# An antibody Fv against a DUF4911 domain

The site on this DUF4911 domain-containing protein from Desulfobacterales posed a mixed chemical problem: hydrophobic helix surfaces lay beside acidic side chains and a tyrosine-bearing loop. A binder had to cover the nonpolar surface while finding partners for the charges. All structures and binding outcomes described here were predicted by computer, not measured.

Target sequence: MSTRKSYYRINRNQICFVRFILEAYEGIALMRTINAKKGIIEIMTAPGCENDVDEILHSLSQSIKMIPINGEQYNDE

Starting Fv: VH: EVQLVESGGGLVQPGGSLRLSCAASGFTFSSRRMSWVRQAPGKGLEWVSLIKRNGGTYYADSVKGRFIISRDNSKNTLYLQMNSLRAEDTAVYYCAREKPPLRFDVWGQGTTVTVSS VL: DIQLTQSPSFLSASVGDRVTITCRASQGIYSFLAWYQQKPGKAPKLLIYGASTLQSGVPSRFSGSGSGTEFKLTISSLQPEDFATYYCQQGHSNLVYTFGQGTRLEIK

The two are predicted to dock like this:
Amino acid sequence: MSTRKSYYRINRNQICFVRFILEAYEGIALMRTINAKKGIIEIMTAPGCENDVDEILHSLSQSIKMIPINGEQYNDE
Amino acid sequence: EVQLVESGGGLVQPGGSLRLSCAASGFTFSSRRMSWVRQAPGKGLEWVSLIKRNGGTYYADSVKGRFIISRDNSKNTLYLQMNSLRAEDTAVYYCAREKPPLRFDVWGQGTTVTVSS
Amino acid sequence: DIQLTQSPSFLSASVGDRVTITCRASQGIYSFLAWYQQKPGKAPKLLIYGASTLQSGVPSRFSGSGSGTEFKLTISSLQPEDFATYYCQQGHSNLVYTFGQGTRLEIK
């Protein structure tokens, strides 16, 4: 039962919007901006909330460009 | 199976008060946002109020200051305290479970509130 | 608050017809739109969420499309059980939810 970390590249102009949507659902996920210029974000999903977060991300990906990326280099544990 | 069962509707005079209850079963109640949605006779759906998992509350302008949404997670129960009732509050009141993204996936059968002299 | 306007408000159609209902939002809501079906005396039933994602257990003849401010619900081949009132819904603006005024679909 550990926090899931996933990484995306998005348009940098949409970072605040994605954060607002994810964090509006109290306690299911947090977003960290890895690189604001390149639009690289980390999404930390609470244990047991993966399905809810995935539904949000799927819905977002239908209206904004969200590119999954390998973020192992950004994972600090 | 997931169930929502509303109760507490009835006939009340204008200016009166009424408390609705919604008993939830079949899911982890404390992990979900909950809403009240109403429908006046012959009219469309009108969202009334939402309560977050942490107790934060949101209201439609038409009920703000008169209605109080609350929850008791230990009893798996959602409440709507309706004060200063008006004829236009006459409706069927539905309890609804919210799921991401911004949808109401489970609804109760509704309880009827009639505000009349 | 974000207003949702459905068109048409009333529609008469025959079994087997392809039916399209439009929902327009007063502001952009990305893809955060849901569609509901309601039969007389019954609670609403969720059909579609996220503009185009079909809720589990909903027949595949229902589909949704759109983003931003214009959205459509399509029934590809109307069945007798589809005669109902349809509502669109959003909650994008600060968790203040709104519904469209409804579209009543009746048999021709």

Numbering is sequential along each chain. Binder residues are marked VH or VL, and all others belong to the target. Each design was built on and compared with the best so far, called the reference.

## CDR-H3 and the VL surface

The first design placed arginine at both VH Glu98, which hydrogen-bonded to Tyr25, and VL Tyr49, which packed against and hydrogen-bonded to Glu55. The modelled interaction became far weaker. No reliable binding geometry emerged, so neither substitution could be singled out.

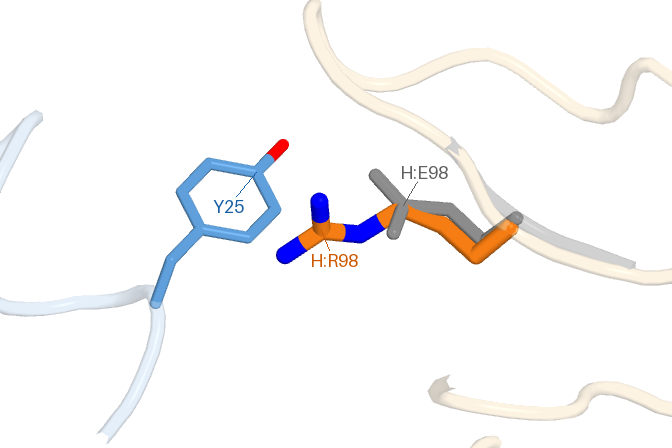
Arginine in place of VH Glu98, overlaid on the earlier pose near Tyr25, with the old side chain gray, the new orange and the target blue. Here and below, any dashes link polar atoms that lie close in one sampled model; the text counts only contacts that most of the models share.

Next came asparagine in place of VL Ala51 and phenylalanine in place of VL Leu95, where neither original residue had a steady contact. The modelled interaction strengthened, and both were carried forward. VL Phe95 packed against Ala24, while VL Asn51 grazed Gln62. Added nonpolar contact may have helped, though the substitutions were never tested apart.

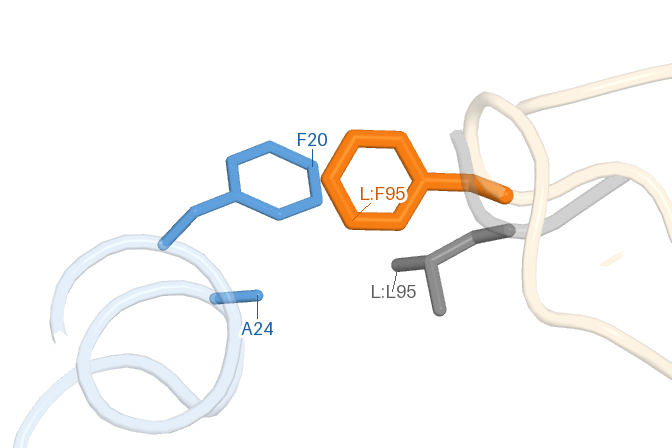
Phenylalanine in place of VL Leu95, with Phe20 and Ala24.

Phenylalanine in place of VL Tyr97 removed a hydroxyl from a residue with no stable target contact. This gave a stronger modelled interaction and a new reference. VL Phe97 also stayed clear of the target, so any benefit was presumably indirect.

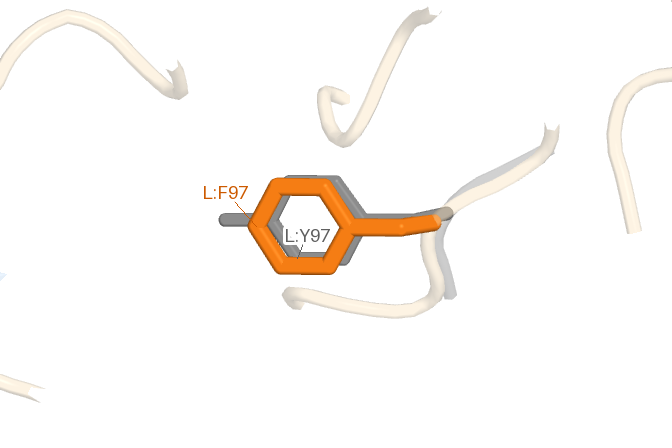
Phenylalanine in place of VL Tyr97, with no target residue close enough to draw.

## CDR-H1 and the other loops

One design combined tyrosine in place of VH Arg32, the salt-bridge partner of Asp52, with histidine in place of VH Leu102, which packed against Tyr25 and bonded to it through the backbone. The modelled interaction weakened. VH His102 added a hydrogen bond to Tyr25, but VH Tyr32 made no lasting contact, and VH Arg33 lost its salt bridge to Glu26. The lost charge pairs may have outweighed the new bond.

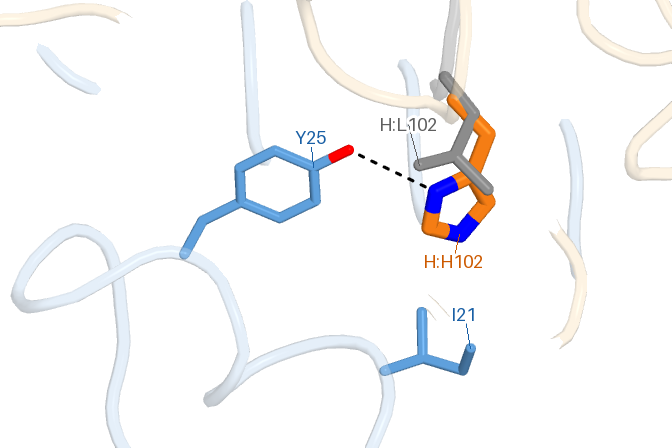
Histidine in place of VH Leu102, with Ile21 and Tyr25.

Lysine was tried in place of VL Ser31, which hydrogen-bonded to Ser59 and Ser63 and packed against Gln62. The result was a much weaker modelled interaction. The lysine packed against Gln62 and bonded to its backbone, but both bonds to the serines disappeared, as did one between VL Gly50 and Gln62. A long, charged side chain probably fitted poorly so close to the helix.

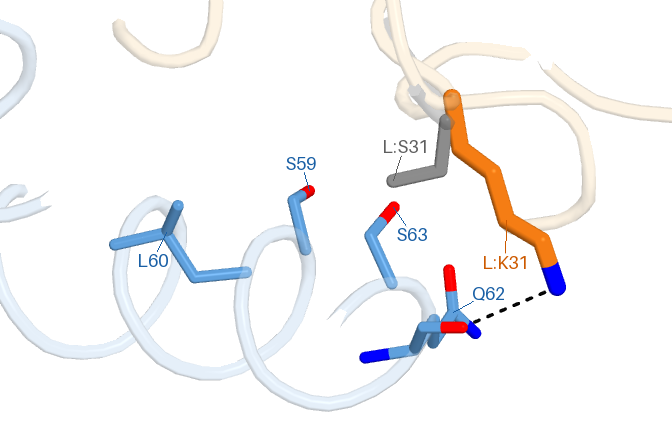
Lysine in place of VL Ser31, with Ser59, Leu60, Gln62 and Ser63.

With histidine in place of VH Asn54, which only brushed Glu26, the modelled interaction grew weaker. Histidine made the same marginal contact, but the VH Arg33 salt bridge to Glu26 and the VH Glu98 bond to Tyr25 were lost. The ring may have disturbed the fit around this target loop.

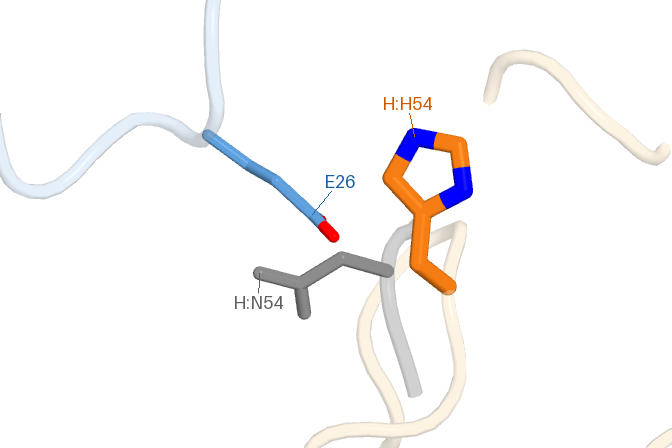
Histidine in place of VH Asn54, with Glu26.

Asparagine in place of VH Arg33 removed a side chain that bonded to the Ala24 backbone, packed against Tyr25 and paired with Glu26. The modelled interaction became stronger, and this design became the reference. VH Asn33 scarcely reached Tyr25, but VH Lys52 now formed a salt bridge with Glu26, VH Asn54 hydrogen-bonded to Glu26, and VH Glu98 packed against Tyr25. The shorter residue apparently let its neighbours take over.

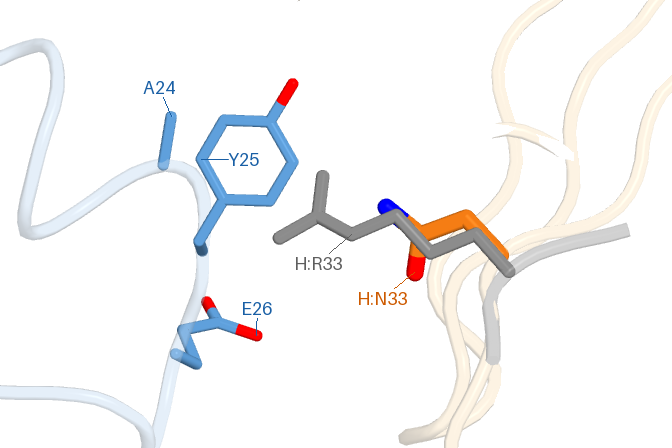
Asparagine in place of VH Arg33, with Ala24, Tyr25 and Glu26.

## The helical face

Serine in place of VL Thr53, which lightly touched His58 and Gln62, left the modelled interaction essentially unchanged and was not retained. Serine made similarly faint contacts with Glu55 and His58, suggesting that the threonine methyl contributed little.

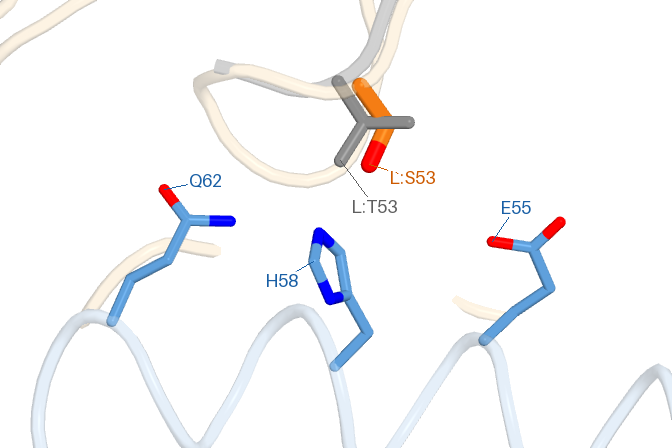
Serine in place of VL Thr53, with Glu55, His58 and Gln62.

Another design had alanine in place of VL Tyr30, which packed against Phe17, Ser63 and Ile64, and tryptophan in place of VL Phe32, which covered Phe17, Ile21, Ser59 and Leu60. The modelled interaction held level, and the reference stood. Alanine touched only Phe17, while tryptophan gained Phe20 and gave up Ser59. The larger ring may have offset the loss of its aromatic neighbour.

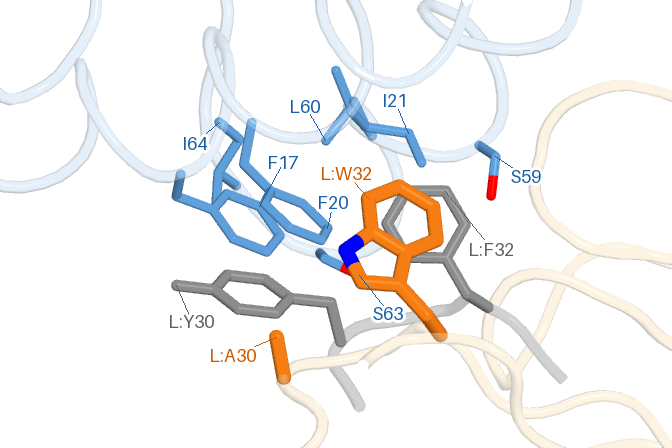
Tryptophan in place of VL Phe32 and alanine in place of VL Tyr30, with Phe17, Phe20, Ile21 and Leu60 among the target residues.

Serine was then put in place of VH Pro100, which nestled against Tyr25, Asp52 and Ile56. The modelled interaction weakened sharply. Serine still touched Tyr25 and Ile56 and hydrogen-bonded to the Asp52 backbone, but it probably lacked the nonpolar surface and rigidity of the proline ring.

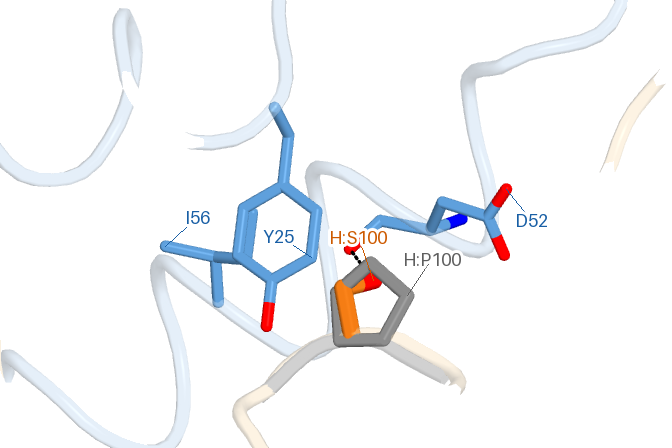
Serine in place of VH Pro100, with Tyr25, Asp52 and Ile56.

Proline in place of VL Tyr49 altered the framework residue that packed against and bonded to Glu55. A far weaker modelled interaction followed. Proline made no persistent target contact, and VH Arg32 lost its salt bridge to Asp52, although VH Lys99 gained one to Glu55. Both the missing phenol and backbone strain were plausible causes.

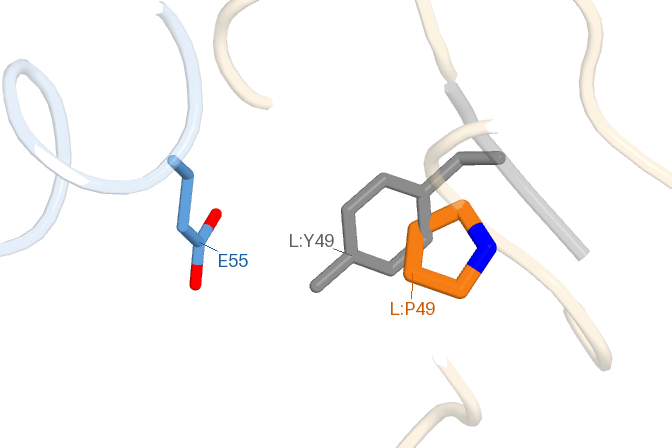
Proline in place of VL Tyr49, with Glu55.

Tyrosine in place of VL Phe32 added a hydroxyl to the ring lying against Phe17, Ile21, Ser59 and Leu60. This weakened the modelled interaction. Tyrosine hydrogen-bonded to the Ile56 backbone but lost Phe17, and VL Ser31 lost its bond to Ser59. A polar tip seemed ill suited to this largely hydrophobic patch.

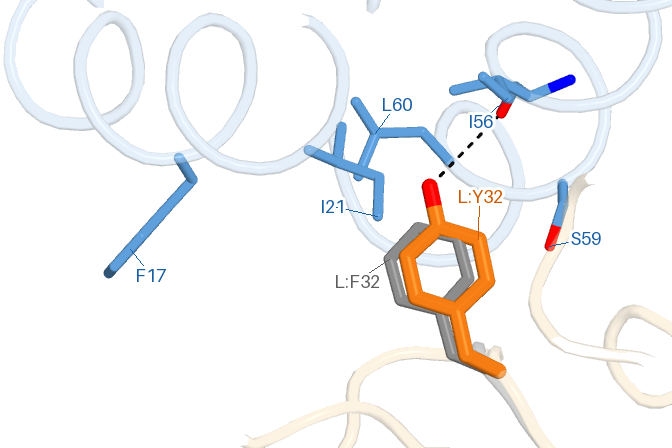
Tyrosine in place of VL Phe32, with Phe17, Ile21, Ile56, Ser59 and Leu60.

Isoleucine in place of VH Pro100 offered a different side chain to Tyr25, Asp52 and Ile56. The modelled interaction was weaker than in the reference. Isoleucine kept those contacts and added Ile28, but the salt bridge from VH Arg32 to Asp52 disappeared. Since serine had fared worse still, both nonpolar character and proline's backbone constraint probably mattered.

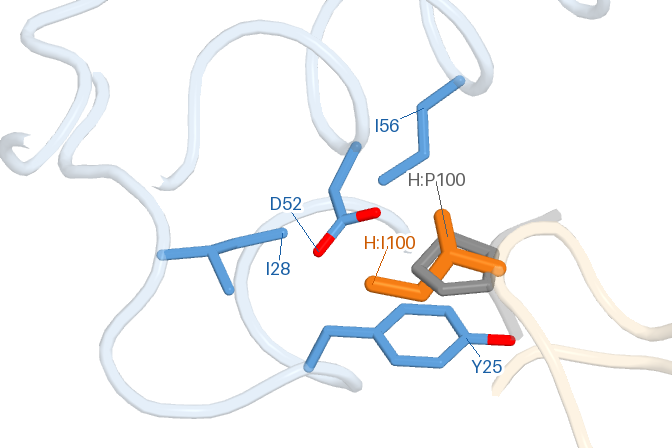
Isoleucine in place of VH Pro100, with Tyr25, Ile28, Asp52 and Ile56.

## The rim of the interface

Lysine was introduced in place of VL Ile29, which had no consistent target contact. The modelled interaction grew stronger, and the substitution was kept. Lysine made no steady contact either, but VL Tyr30 shifted from Ser63 and Ile64 to Phe20, while VL Asn51 hydrogen-bonded to Ser63 and VL Thr53 to Gln62. This suggested an indirect effect through a repositioned CDR-L1.

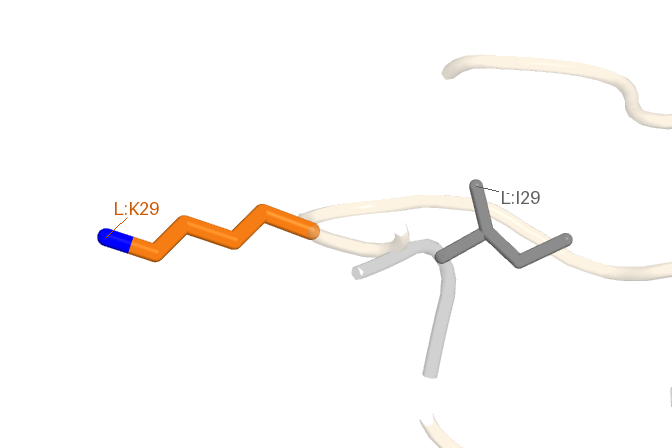
Lysine in place of VL Ile29, with the earlier binder overlaid on the new pose and no target residue close enough to draw.

Leucine in place of VH Arg53, which hydrogen-bonded to the Glu26 backbone, made no appreciable difference to the modelled interaction, and arginine stayed. Leucine had no stable contact, so that bond appeared dispensable.

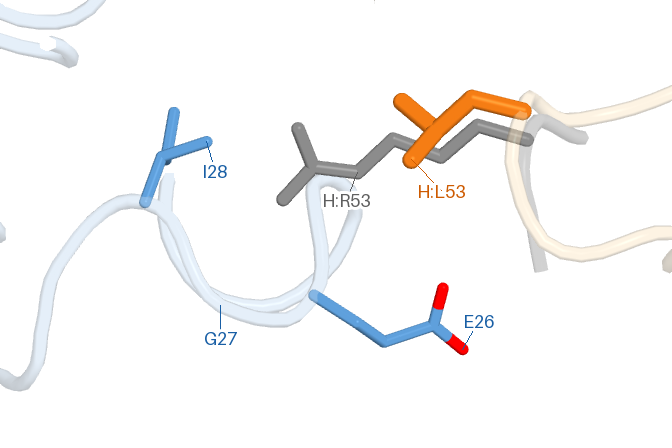
Leucine in place of VH Arg53, with Glu26, Gly27 and Ile28.

## The resulting interface

The best design carried VH Asn33 and VL Lys29, Asn51, Phe95 and Phe97. Its interface was predicted with confidence, and its modelled interaction was far stronger than that of the starting Fv.

Final Fv: VH: EVQLVESGGGLVQPGGSLRLSCAASGFTFSSRNMSWVRQAPGKGLEWVSLIKRNGGTYYADSVKGRFIISRDNSKNTLYLQMNSLRAEDTAVYYCAREKPPLRFDVWGQGTTVTVSS VL: DIQLTQSPSFLSASVGDRVTITCRASQGKYSFLAWYQQKPGKAPKLLIYGNSTLQSGVPSRFSGSGSGTEFKLTISSLQPEDFATYYCQQGHSNFVFTFGQGTRLEIK

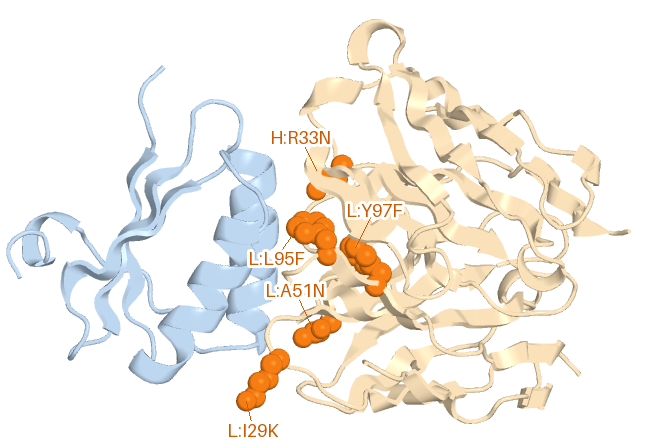
The final complex, with the target pale blue, the binder pale orange and the substituted side chains as orange spheres.

The predictions favored aromatic cover for the hydrophobic face: VL Tyr30 and VL Phe32 over the patch formed by Phe17, Phe20, Ile21 and Leu60, and VL Phe95 against Ala24 and Tyr25. They also favored the rigid VH Pro100 between Tyr25 and Ile56, with VH Glu98 bonded to Tyr25. Each acidic residue had a partner: VH Arg32 for Asp52, VH Lys52 and VH Asn54 for Glu26, and VH Arg103 and VL Tyr49 for Glu55. Small polar side chains at VL 51 and 53 met Ser63 and Gln62.

The predictions disfavored replacing VH Pro100 or VL Tyr49, adding a hydroxyl to VL Phe32, and placing lysine at VL 31 or histidine at VH 54. Extra positive charge was no general answer to this acidic site, since asparagine outperformed arginine at VH 33.